# Editing a nanobody against a DUF433 protein

The target is a bacterial DUF433 domain-containing protein, possibly shown here as a single domain. The binding site is mostly helical and mixes charged, polar and hydrophobic side chains.

Target sequence: MAPYVERNTQGTLVVAGSRVSVGSVVRAFWTGETPETICQAFPALSLEQVYGAIAYYLAHRPEVDAEIATYDTEVTRLREAARMRNADLRSRLTAAQPARP

The binder is a 122-residue nanobody with three binding loops, CDR1 to CDR3.

Starting sequence: QVQLQESGGGLVQAGGSLRLSCAASGNLSRIPSMGWYRQAPGKERELVAGIYINGFIYYADSVKGRFTISRDNAKNTVYLQMNSLKPEDTAVYYCAVRKLLPGSPGDFIDYWGQGTQVTVSS

Predicted starting complex, target first:
């Protein structure tokens, strides 16, 4: 039987044969989405692949939870760097007129 | 739409304690996590502690054993108990939630509070 989960070249856990991260499926599962609703949101996945990813998660919680937290940290860093660049640009553009918050 | 209200910041001596609170209101569906972030002057905003809907709790290495995150689901409130505070903990602390967008894997909106200042003097 082929595995439902694999690591891509970046080291991220993905649903085997797809670009969809296990973390994305798991987050939807956490918020109460059914496997059927999740499947509709991820057209690249079959329902079997969604159930397989959830089953993998339930069997490997510490690993997947840690990966999700690492991802959250990195995404926040990147978004904050972009926000700081955008705020700097906005400040320079509004130097002649007050900006509203 | 999510509104976050932080409280509990202030000035404290090194070795002291503070307890931060973050009350959430509005449409709280599809939020897999809530957390505390901090930003010191000239530094990037960093995740300090997170609490996930499945009960998983994350702490940054720099605060493990000193900070405790907890949640009161009935009040939609997250707390950060900060003990053994050090001057390097001085920062603006922000409460945040990550809300998933329907129909797109990995897409989400972050909602942030206004921030509360924590200053730890030696």

All structures and binding effects here are inferred by computation, not observed. Numbering runs sequentially along each chain, without an antibody scheme. Each mutant is made from and compared with the incumbent, the best design so far.

## N54->S

The binder's N54, in CDR2, rests against target W30 and hydrogen-bonds to target Y57. What happens with the shorter serine?

Prediction: The edit is predicted to be severely damaging. No reliable binding pose emerges, perhaps because serine lacks the amide's reach. The starting design remains the incumbent.

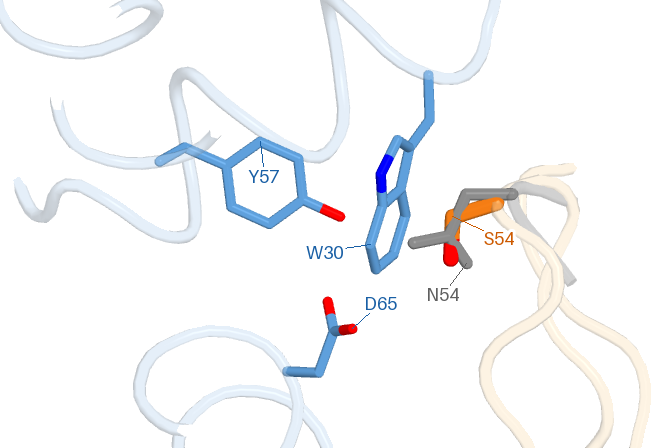
N54->S overlaid on the incumbent's pose, with the old side chain gray, the new one orange, and target W30, Y57 and D65 blue. Only one of the repeated predictions is pictured each time, with dashes for its possible hydrogen bonds; the description keeps to bonds found in a majority of the models.

## R98->Y

In the binder's CDR3, R98 forms a salt bridge with target D72 and hydrogen-bonds to target T76 and the D72 backbone. How does tyrosine fare?

Prediction: Tyrosine is predicted to be highly damaging, leaving the complex uncertain. A neutral ring probably cannot replace arginine's charge and several hydrogen-bond donors.

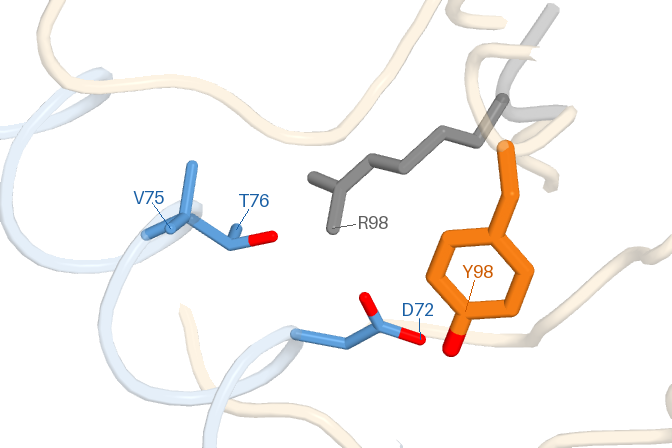
R98->Y overlaid on the incumbent's pose, near target D72, V75 and T76.

## R98->P

What if the same binder arginine, partner to target D72 and T76, becomes proline?

Prediction: This too is predicted to be severely damaging, with no dependable pose. Proline offers no charge or donors and may also distort the loop.

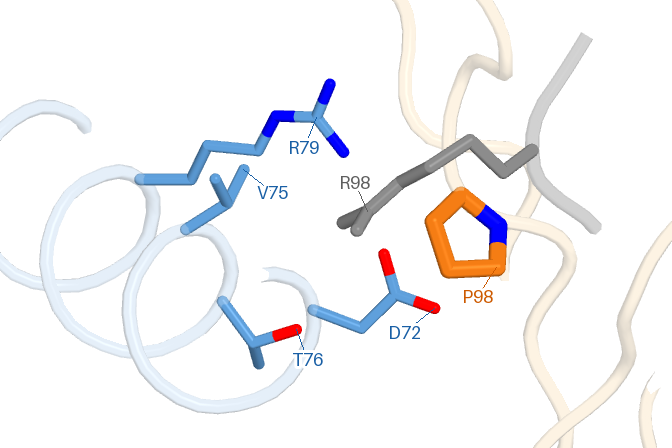
R98->P with target D72, V75, T76 and R79.

## I53->P

The binder's I53, in CDR2, lies against target W30. What does proline do here?

Prediction: The edit is predicted to be tolerated, with little net change. Proline keeps the W30 contact, and a salt bridge appears between binder E44 and target R77. Either nonpolar side chain seems adequate, and the incumbent keeps I53.

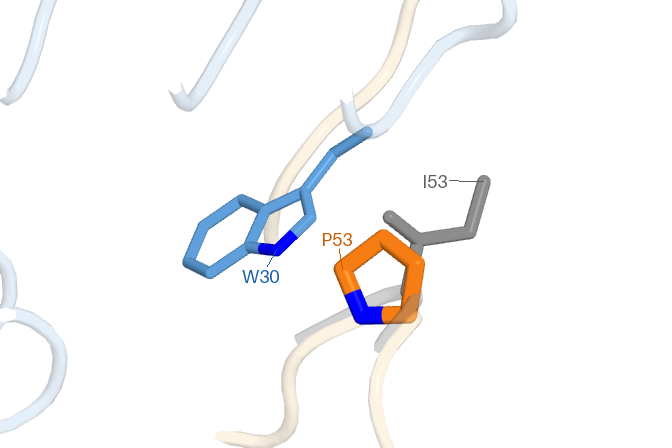
I53->P beside target W30.

## Y52->F

Binder Y52, in CDR2, contacts target W30 and A69 and hydrogen-bonds to target D72. What follows from removing its hydroxyl?

Prediction: The loss is predicted to be very damaging, and the binder has no convincing placement. Since the ring remains, the hydroxyl's bond to D72 is the likely missing piece.

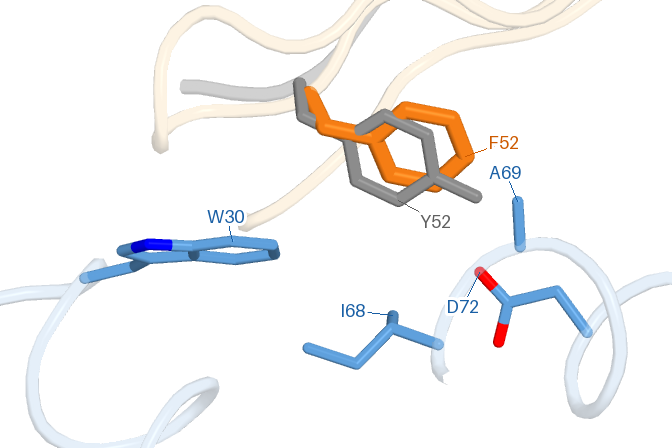
Y52->F overlaid on the incumbent's pose, among target W30, I68, A69 and D72.

## Y58->K

The binder's Y58, also in CDR2, sits against target A69. How does lysine compare?

Prediction: Lysine is predicted to be severely damaging and yields no trustworthy pose. A charge may be poorly accommodated beside alanine's methyl group.

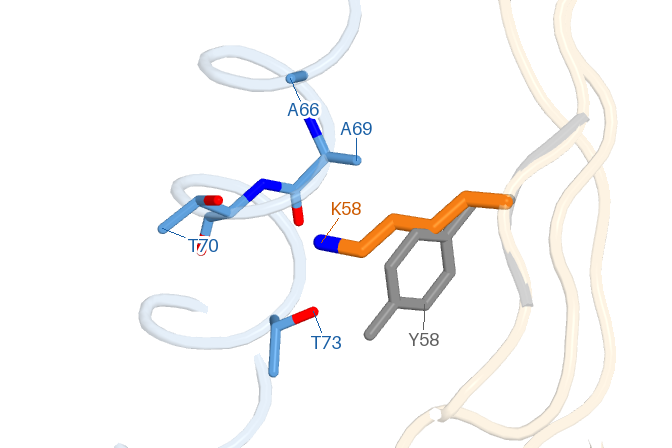
Y58->K overlaid on the incumbent's pose, near target A66, A69, T70 and T73.

## Y58->N

What if that binder tyrosine on target A69 becomes asparagine?

Prediction: The edit is predicted to be strongly advantageous, and this mutant becomes the incumbent. N58 still touches A69, while the binder's framework gains contacts: E44 forms a salt bridge with target R77, L47 meets target T73, and W112 meets target E80. A smaller, neutral side chain may let the framework settle against the helix.

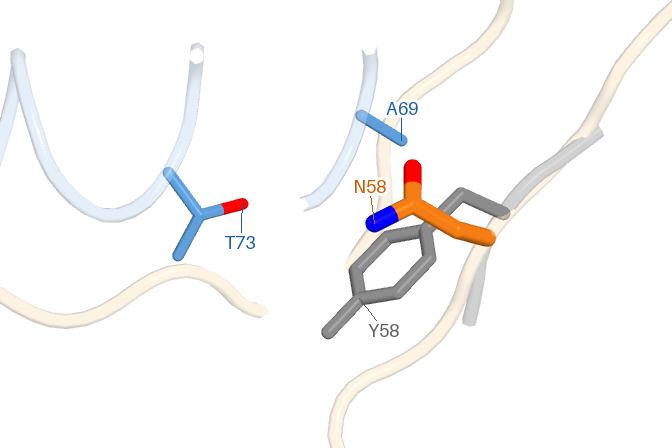
Y58->N with target A69 and T73.

## F108->S

In the binder's CDR3, F108 leans on target V75 and R79. What is the effect of serine?

Prediction: Serine is predicted to be tolerated, performing about as well as the incumbent. It hydrogen-bonds to R79 through both backbone and side chain, which may offset the lost ring. Binder R98 now touches V75, though binder E44 loses its bridge to target R77. The incumbent keeps F108.

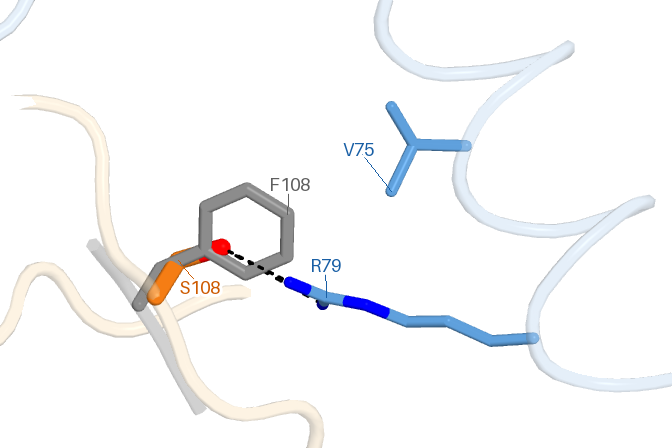
F108->S with target V75 and R79.

## N58->D

The incumbent's N58 touches target A69. How does the similarly shaped aspartate fare?

Prediction: This edit is predicted to be severely damaging, with no well-defined complex. Lysine and aspartate both fare badly where tyrosine and asparagine fit, suggesting that this spot disfavors either charge.

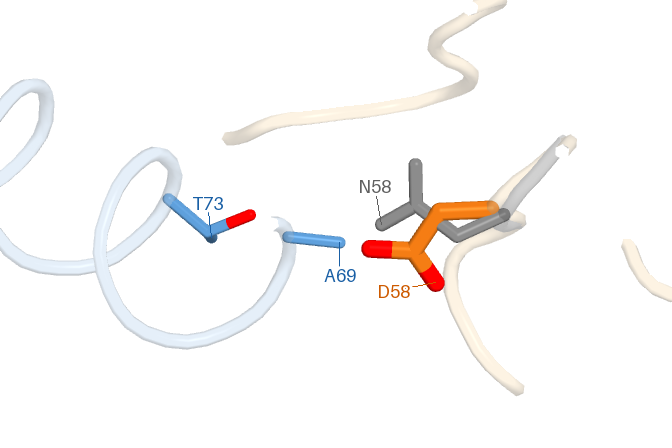
N58->D overlaid on the incumbent's pose, near target A69 and T73.

## D110->N

Binder D110, in CDR3, forms a salt bridge with target R79. What happens when it becomes a neutral amide?

Prediction: Neutralizing it is predicted to be highly damaging, and the pose becomes unreliable. Shape barely changes, so the negative charge near R79 probably matters.

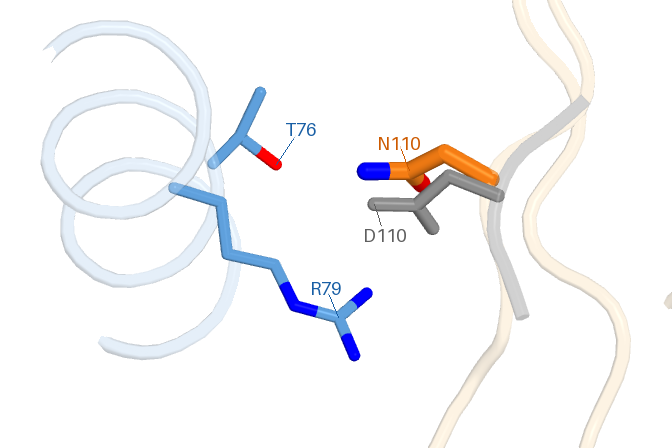
D110->N overlaid on the incumbent's pose, beside target T76 and R79.

## Y52->R

Binder Y52 touches target W30 and A69 and hydrogen-bonds to target D72. What would arginine do?

Prediction: Arginine is predicted to be severely damaging, giving no credible pose. Although it could in principle pair with D72, both substitutions here suggest that the site needs ring and hydroxyl together.

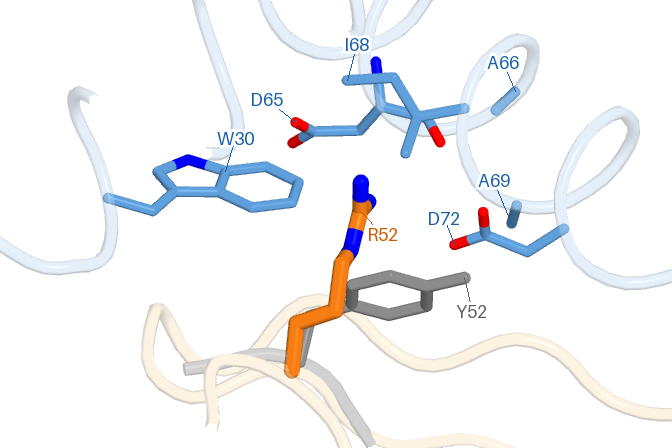
Y52->R overlaid on the incumbent's pose, among target W30, D65, I68, A69 and D72.

## L100->V

The binder's L100, in CDR3, rests on target R27. What comes of shortening it to valine?

Prediction: Shortening is predicted to be very damaging. V100 makes no consistent target contact, and binder E44 loses its bridge to target R77. Valine seems too short to reach R27.

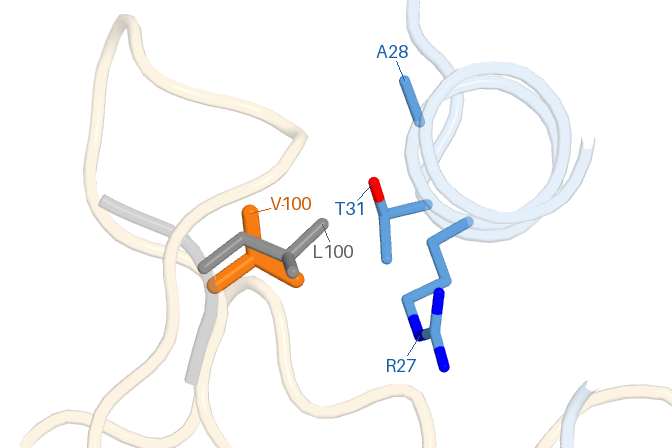
L100->V with target R27, A28 and T31.

## F56->I

In CDR2, binder F56 covers target D65, A66 and A69. How does isoleucine compare?

Prediction: The swap is predicted to be strongly damaging. I56 touches target W30 and D65 but leaves both alanines. Binder N54 loses a hydrogen bond to D65, and binder E44 and L47 lose their contacts with target R77 and T73. A flat ring probably covers this shallow surface better than a branched chain.

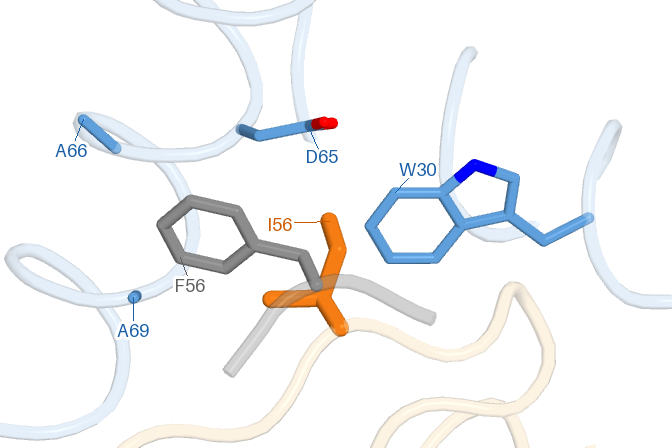
F56->I with target W30, D65, A66 and A69.

## L100->E

What if binder L100, lying on target R27, becomes glutamate?

Prediction: Glutamate is predicted to be damaging, though less so than valine. It keeps the R27 contact and adds a salt bridge, so the contacts alone do not explain the decline. Its length may preserve reach, while stripping water from its charge may cost more than the bridge returns.

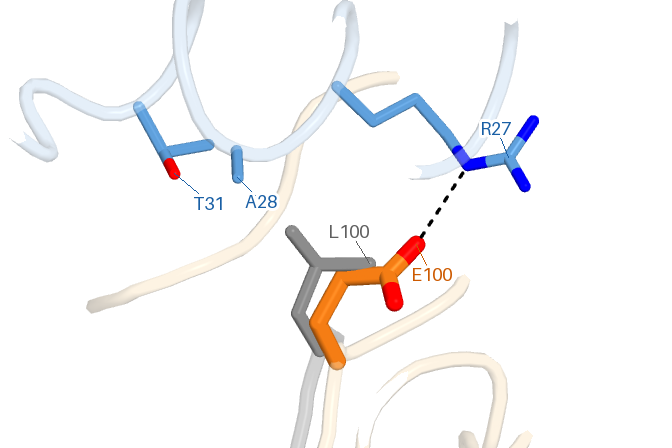
L100->E with target R27, A28 and T31.

## R98->Y with N58 present

The incumbent's R98 bonds to target D72 and T76 and lies near the like-charged target R79. How does tyrosine fare in this background?

Prediction: Again it is predicted to be severely damaging, with no reliable pose. Any relief from repulsion is apparently outweighed by losing arginine's polar contacts.

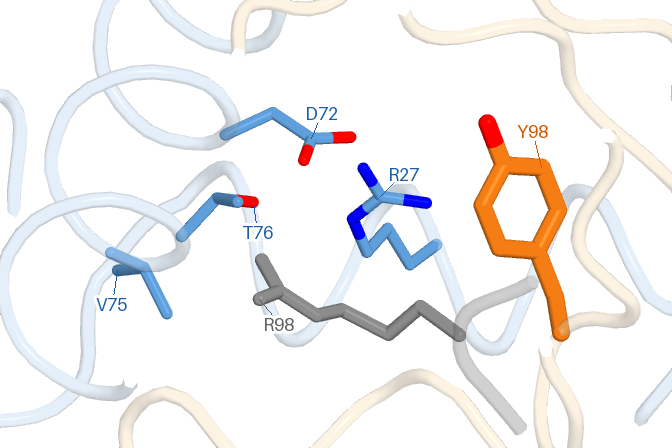
R98->Y with target R27, D72, V75 and T76.

## P32->I

In the binder's CDR1, P32 touches target R27 and T31. What does isoleucine change?

Prediction: The edit is predicted to be advantageous, and this mutant becomes the incumbent. I32 contacts target R27 and W30, plausibly giving the tryptophan better hydrophobic cover.

The rest of the interface also adjusts. Binder F108 reaches target D72, and binder D110 hydrogen-bonds to target T76. Binder Y37 loses its hydrogen bond to T76, binder R98 loses its bond to the D72 backbone, and binder N58 leaves target A69. The gain may reflect this wider shift.

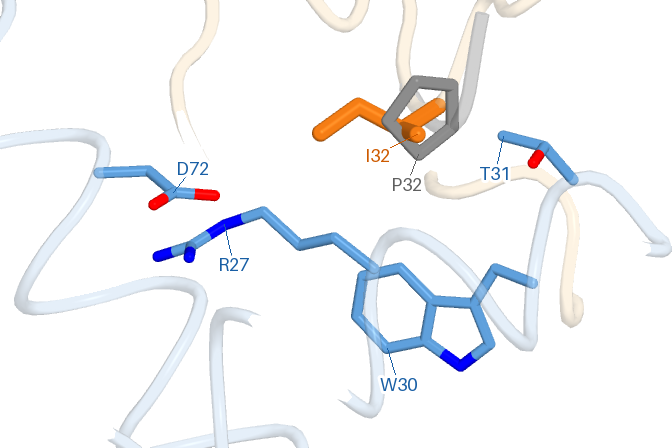
P32->I with target R27, W30, T31 and D72.

## N54->G

The incumbent's N54 touches target W30 and hydrogen-bonds to target Y57 and D65. What happens with glycine?

Prediction: Removing the side chain is predicted to be highly damaging. G54 only grazes target W30 and R61, both hydrogen bonds vanish, and binder E44, L47 and F56 each lose a contact. As with serine, the missing amide is the likely cause.

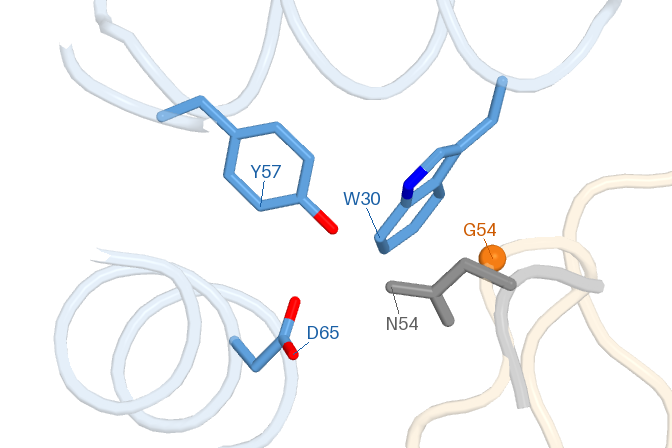
N54->G with target W30, Y57 and D65.

## What this target wants

The best design carries Y58->N and P32->I. It has a confidently modelled interface and is predicted to bind far better than the starting design.

Final sequence: QVQLQESGGGLVQAGGSLRLSCAASGNLSRIISMGWYRQAPGKERELVAGIYINGFINYADSVKGRFTISRDNAKNTVYLQMNSLKPEDTAVYYCAVRKLLPGSPGDFIDYWGQGTQVTVSS

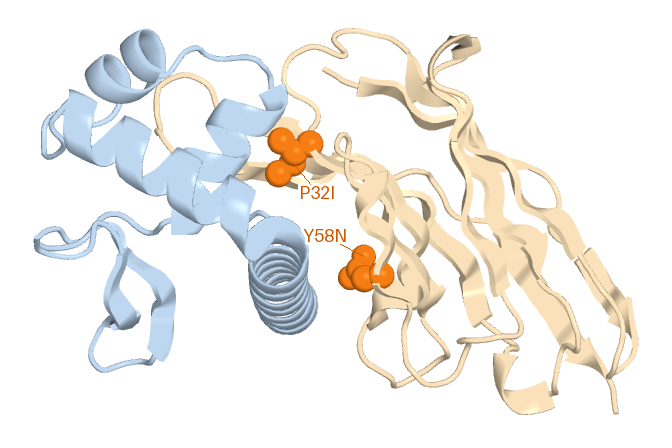
The final complex, with the target pale blue, the binder pale orange, and side chains that differ from the start as orange spheres.

Around target W30, the predictions favor hydrophobic cover with well-placed hydrogen bonds. The binder does best with isoleucine at 32, tyrosine at 52 to reach target D72, and asparagine at 54 to reach target Y57 and D65. Binder position 56 favors an aromatic ring over target A66 and A69, and 58 favors small, neutral asparagine, which seems to help the framework engage.

In the binder's CDR3, the predictions favor arginine at 98, leucine at 100 against target R27, and aspartate at 110. R98 and D110 both hydrogen-bond to target T76 in the final model, but their earlier salt bridges are absent and neither is varied in that background. Binder positions 53 and 108 look more permissive, accepting proline and serine respectively.

The predictions argue against a charge at binder position 58, shortening 54 or 100, removing the ring at 56 or the hydroxyl at 52, and neutralizing 98 or 110. They also caution against trading a good hydrophobic contact for a salt bridge, as glutamate at 100 shows.